Variants of a minibinder against a HAD family hydrolase

The target was a HAD family hydrolase from Saccharopolyspora, or possibly one domain of it.

Target sequence: MPDDEFAALVQEEADGSPPRVFALVEEYGQREDCEIFAWGLEFGKRAAVFDLDGTLFARCASADGAHALFSRIRNVRLAWPSAAAPQPRG

Starting binder sequence: MSEEEMKAKIKRIAKEGLELYKVTGDEALAALKVVSMMSRYTDNLKDYEEALEVFFELVKKYN

This is the structural model for those sequences.
Amino acid sequence: MPDDEFAALVQEEADGSPPRVFALVEEYGQREDCEIFAWGLEFGKRAAVFDLDGTLFARCASADGAHALFSRIRNVRLAWPSAAAPQPRG
Amino acid sequence: MSEEEMKAKIKRIAKEGLELYKVTGDEALAALKVVSMMSRYTDNLKDYEEALEVFFELVKKYN
Repeated sequence: MPDDEFAALVQEEADGSPPRVFALVEEYGQREDCEIFAWGLEFGKRAAVFDLDGTLFARCASADGAHALFSRIRNVRLAWPSAAAPQPRG
Repeated sequence: MSEEEMKAKIKRIAKEGLELYKVTGDEALAALKVVSMMSRYTDNLKDYEEALEVFFELVKKYN
């Protein structure tokens, strides 16, 4: 297979079902300010949460589960970034 | 891991959380440490919740 055809196949595989990036964003006051508390990746039936240094913080079944867990401790909201990967130009 | 092994880890981790609370005076910080320690053994929300419940009860009794 030519290299350019294989590169297209590789890209198709990556585009198929990428994990979804999510954030747990801590709210301060009553909607006065907010700050990223943690980042996460949600694969099919699994999710992983990382602290801001990139170290594993928790393993969960879902982003909703991660949100429920950390809400026991911090006032966090679940947010899904609009752009999870670099956008191609042109 | 067996249910009995998980319950033993939960108790140990919650007690480690209590010791961190005794040193820092920061319940939320200690609770986050409990979650972090549990992540090595489980991805089941119920196990995390049990560990946090045991931890919070320990803090309540200590105060």

All structures, and all judgments of whether an edit raised, lowered or preserved binding, were computed rather than measured.

Round 1. The S36V variant was predicted to bind the target worse than the starting design, which served as the reference. Ser36, in the binder's second helix, lay against Phe57 on a target strand, and valine did too. Elsewhere, binder Leu32 lost contact with target Phe70, and binder Asp43 lost its salt bridge to target Arg46. The branched valine may have needed enough extra room to disturb the fit. Serine was kept.

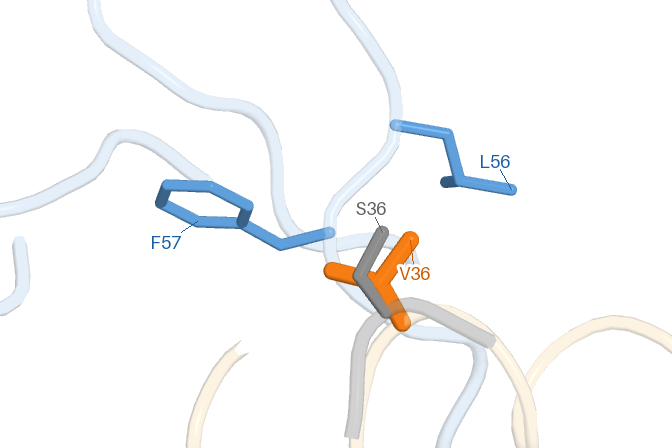
S36V beside target Leu56 and Phe57, with the old side chain in gray, the new one in orange and target residues in blue. In every panel, a dashed line is a polar contact in that particular model; the discussion ignores those that don't recur across predictions.

Round 2. With A31L and V35L, the binder's predicted grip on the target was far worse, and neither edit was kept. In the reference, these second-helix residues met a hydrophobic face of a target helix: Ala31 touched target Ile73, and Val35 touched target Leu69 and Phe70. The variant could not be placed reliably on the target. The larger leucines may have crowded that face, though this round could not separate their effects.

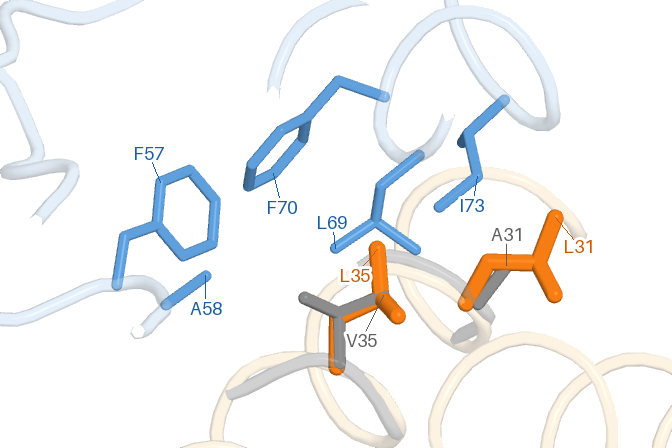
A31L and V35L laid onto the earlier design's pose, near target Leu69, Phe70 and Ile73.

Round 3. When it came to K60E, computed binding stayed about where it was. Neither lysine nor glutamate at this position in the binder's third helix made lasting contact with the target, which probably explains why reversing the charge mattered so little. The reference was unchanged.

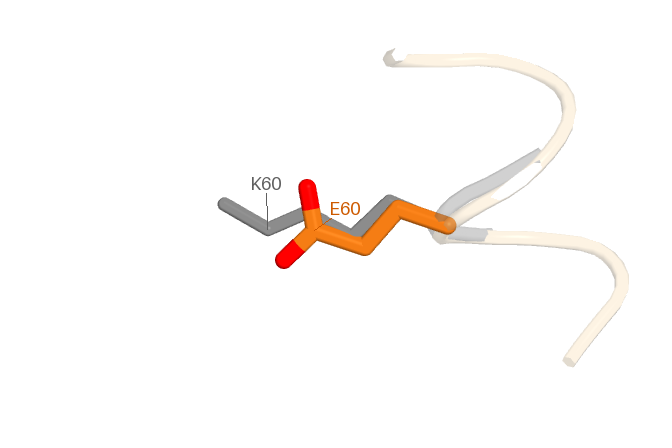
K60E, with no target residue close enough to be drawn.

Round 4. The variant carrying A28V and T42L was expected to bind far worse, and it was set aside. Ala28, in the binder's second helix, had only grazed target Ile73 and Arg74, while Thr42, in a binder loop, had brushed target Arg59. No dependable binding arrangement emerged for the variant. Such faint original contacts did not explain so large a loss, and neither edit could be singled out.

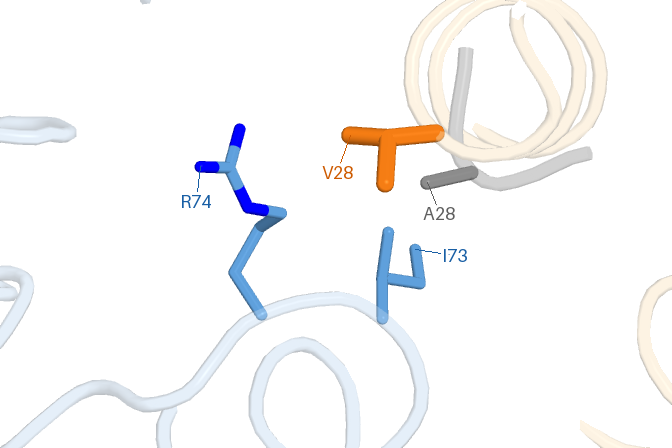
A28V near target Ile73 and Arg74.

Round 5. With V35T and E49Q, the modelled grip was far worse, so the reference stood. Binder Val35 had rested against target Leu69 and Phe70, whereas Glu49, in the third helix, had scarcely reached target Arg72. The variant's position on the target was uncertain. Threonine resembles valine in shape but replaces a methyl with a hydroxyl, which is costly to bury without a hydrogen-bond partner. That was a plausible cause, although E49Q may have contributed.

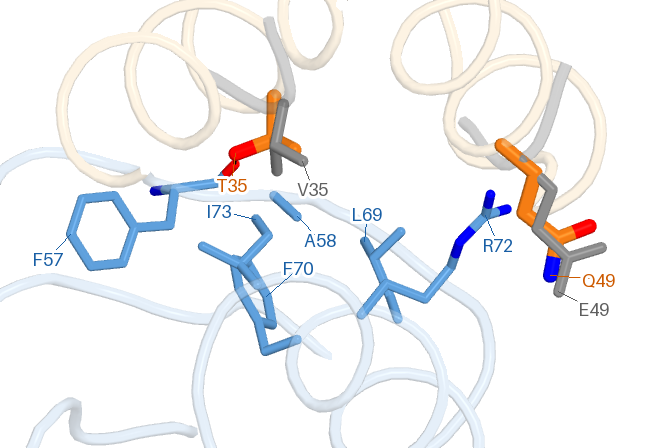
V35T and E49Q with target residues including Leu69, Phe70 and Arg72.

Round 6. As for L45S, predicted binding got far worse, and leucine stayed. Leu45, in the binder's third helix, had covered part of target Leu69, and with serine there was no trustworthy model of the complex. A small polar side chain probably could not supply the same hydrophobic cover, and serine also tends to stabilize helices less well than leucine.

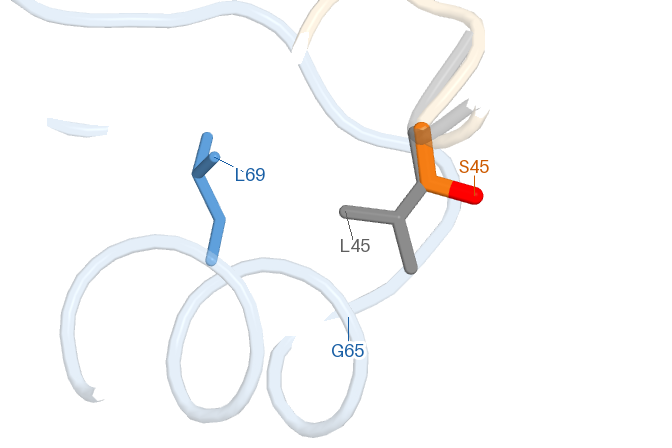
L45S beside target Gly65 and Leu69.

Round 7. The Y48L variant bound far worse in the prediction and was dropped. Tyr48, in the binder's third helix, had lain against target Ala58, Arg59 and Leu69 and formed a hydrogen bond to the Arg59 backbone. Leucine retained only the Leu69 contact. Binder Ser39 gained a hydrogen bond to that backbone, but this evidently did not compensate. Tyrosine seemed to suit the site because its ring spanned the target's helix and strand while its hydroxyl could bond to the strand.

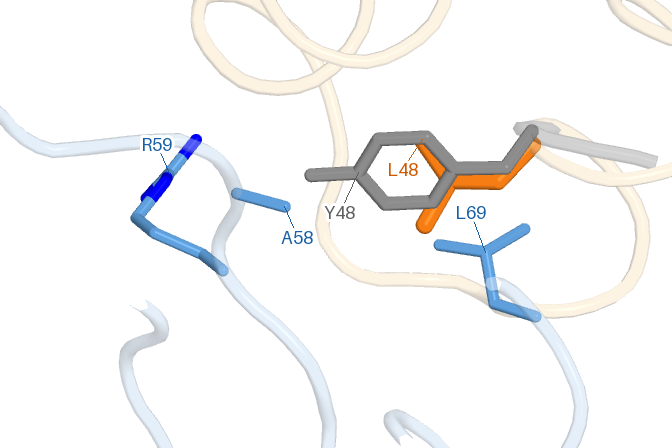
Y48L with target Ala58, Arg59 and Leu69.

Round 8. With T42D, the binder was predicted to hold the target far less well, and threonine was retained. This loop residue had made only glancing contact with target Arg59, and the aspartate variant had no reliable placement. An acid near an arginine might look attractive, but proximity does not guarantee a salt bridge. The contacts left the loss unexplained; a change in the loop's shape was one possibility.

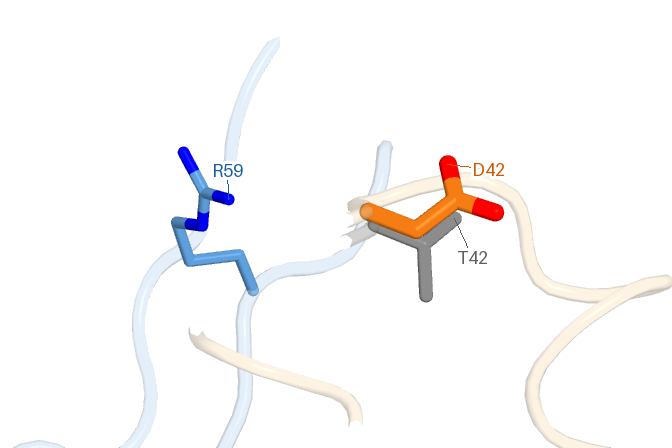
T42D near target Arg59.

Round 9. In the case of D43K and F56M, computed binding got far worse, and both edits were discarded. Asp43, in the binder's loop, had formed a salt bridge with target Arg46 and touched target Arg59 and Cys60. Lysine kept the latter contacts but lost the bridge. Binder position 56, in the third helix, only skimmed target Arg72 before and after. A positive charge near arginines may have been unfavorable, but replacing the phenylalanine could also have mattered.

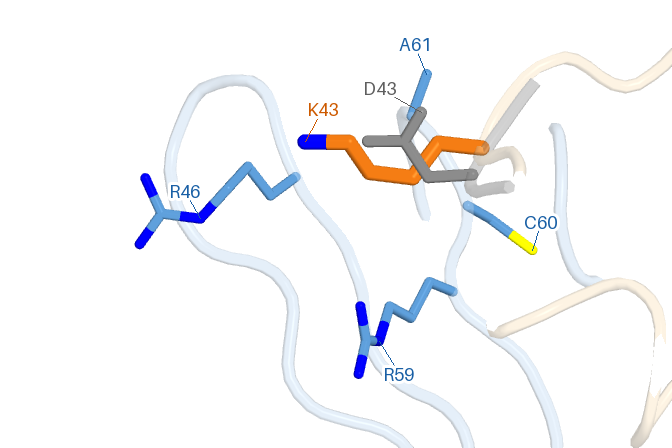
D43K with target Arg46, Arg59, Cys60 and Ala61.

Round 10. The E49N variant was predicted to bind the target better, and it became the reference. In the binder's third helix, Glu49 had hardly met target Arg72, whereas Asn49 formed a hydrogen bond to it. Binder Leu45 also gained contact with target Gly65, although binder Asp43 lost its salt bridge to target Arg46. The shorter, neutral amide apparently reached Arg72 with better geometry, which may have counted for more than opposite charge.

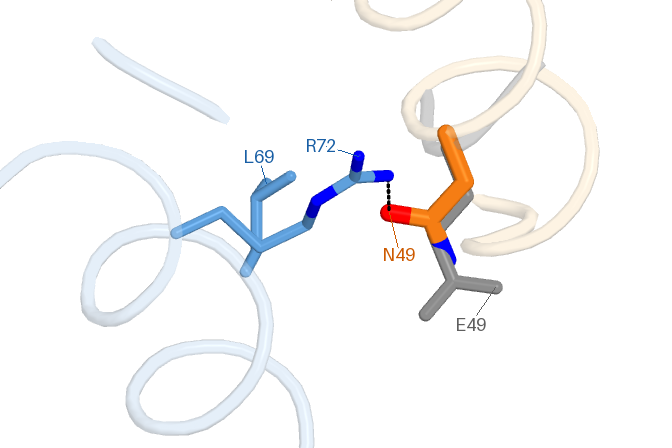
E49N beside target Leu69 and Arg72.

Round 11. With V35L added to the new reference, the expected grip was far worse, so valine stayed. Binder Val35 had fitted against target Leu69 and Phe70, but the leucine variant could not be positioned with any certainty. This isolated one edit from round 2 and showed that it could cause a large predicted loss alone. Since both side chains are hydrophobic, size or shape was the likely problem.

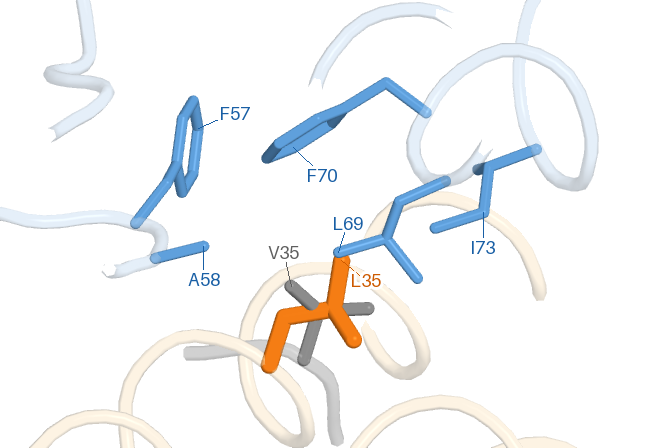
V35L among target Phe57, Ala58, Leu69, Phe70 and Ile73.

Round 12. When it came to Y48R and N49S, modelled binding got far worse, and neither was carried forward. Binder Tyr48 had contacted target Ala58 and Leu69 and bonded to the Arg59 backbone, while binder Asn49 had bonded to target Arg72. The variant's contacts could not be established. Arginine probably replaced the aromatic ring poorly, and serine may have been too short to reach Arg72, but their effects were not separated.

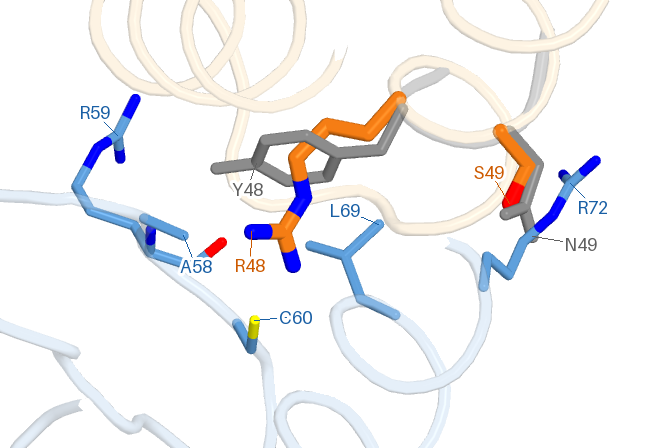
Y48R and N49S laid onto the earlier design's pose, near target Ala58, Arg59, Leu69 and Arg72.

Round 13. The variant with A28K and E53D was computed to bind better and became the reference, with E49N retained. In the binder's second helix, Lys28 leaned on target Ile73, which alanine had only grazed; lysine's long hydrocarbon stem can make such contacts. In the third helix, Asp53 formed a salt bridge with target Arg72. Glu53 had made that bridge in the starting design but scarcely touched Arg72 after round 10. Binder Asn49 also gained a backbone hydrogen bond to Arg72, while binder Leu45 lost contact with target Gly65. Either edit, or both, could have produced the gain.

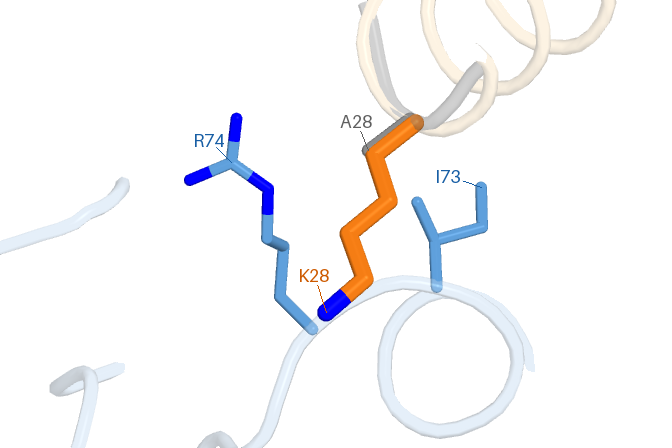
A28K beside target Ile73 and Arg74.

Round 14. With Y41W, the predicted grip was about the same, and the reference remained. Both aromatic residues, in the binder's second helix, only brushed target Arg59. Binder Leu45 regained contact with target Gly65, and binder Asp43 lost contact with target Cys60. The larger ring appeared to be tolerated because it sat at the edge of the interface.

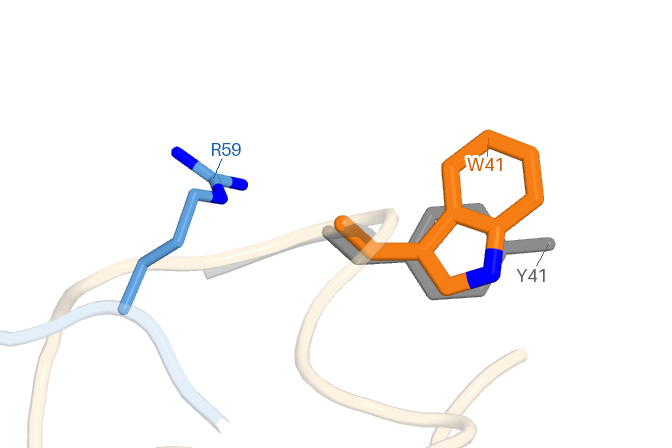
Y41W near target Arg59.

Round 15. As for A31M, expected binding got worse, and alanine was kept. Methionine touched target Ile73 from the binder's second helix just as alanine had, but binder Leu52, in the third helix, lost its own contact with Ile73. The longer side chain may have displaced a useful neighbor from the target surface.

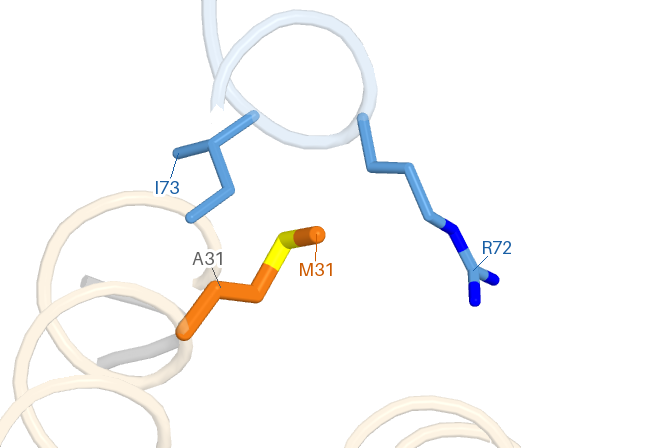
A31M beside target Arg72 and Ile73.

Round 16. The variant with K28E and D53N was predicted to bind about equally well, and it did not replace the reference. Binder Glu28 preserved the contact with target Ile73 and added a salt bridge to target Arg74, while binder Asn53 made a hydrogen bond to target Arg72 in place of a salt bridge. Binder Leu45 picked up target Gly65, and binder Asp43 lost target Cys60. Gains and losses may have cancelled, or both positions may simply have been tolerant of charge.

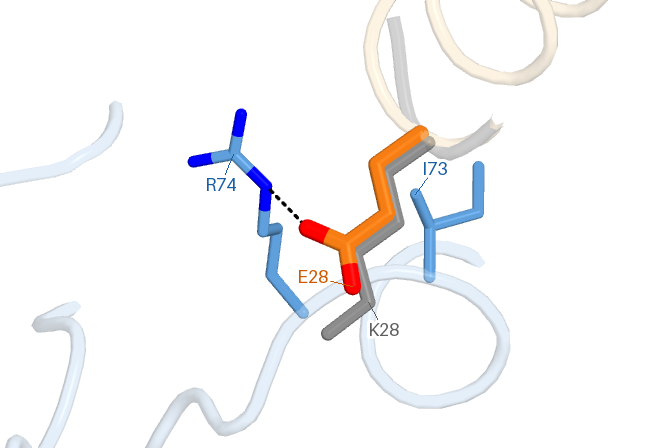
K28E with target Ile73 and Arg74.

Round 17. With Y48W, the computed grip was far worse, and tyrosine stayed. Binder Tyr48 had nestled against target Ala58, Arg59 and Leu69, bonding to the Arg59 backbone, whereas the tryptophan variant found no convincing placement. Tryptophan is bulkier and lacks the hydroxyl. Together with round 7, this suggested that neither hydrophobicity nor aromaticity alone was enough here.

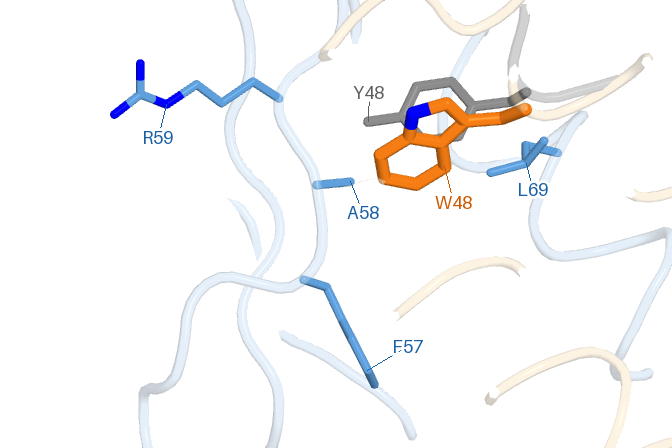
Y48W with target Phe57, Ala58, Arg59 and Leu69.

The best design overall was the reference from round 13, carrying A28K, E49N and E53D. It ranked far above the start in predicted binding, and its interface was modelled with confidence.

Final binder sequence: MSEEEMKAKIKRIAKEGLELYKVTGDEKLAALKVVSMMSRYTDNLKDYNEALDVFFELVKKYN

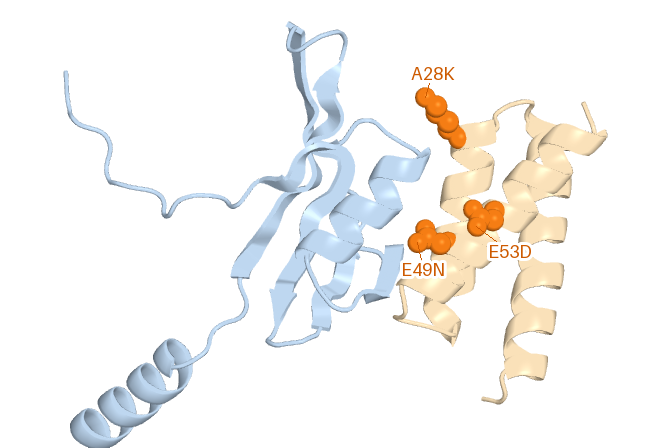
The whole final complex, with the target in pale blue, the binder in pale orange and side chains that differ from the start as orange spheres.

The predictions favored a binder that closely fitted the target's hydrophobic patch of Phe37, Phe57, Leu69, Phe70 and Ile73. Binder Leu32, Val35, Leu45 and Leu52 supplied the nonpolar cover, with small residues preferred at 31 and 36. Along the target's Ala58 to Cys60 strand, binder Tyr48 combined ring packing with a backbone hydrogen bond, supported by Ser39 and Asp43. Leu32, Ser39 and Leu52 were never edited, so their roles rested on contacts alone. Near target Arg72, the favored designs had short polar side chains, asparagine at 49 and aspartate or asparagine at 53, alongside a long side chain of either charge at 28 that reached target Ile73.

The predictions argued against extra bulk at binder positions 31, 35 and 36, serine at 45, aspartate at 42 and every replacement tried for Tyr48. Threonine at 35, leucine at 42 and lysine at 43 also looked worth avoiding, though each was seen only alongside another edit.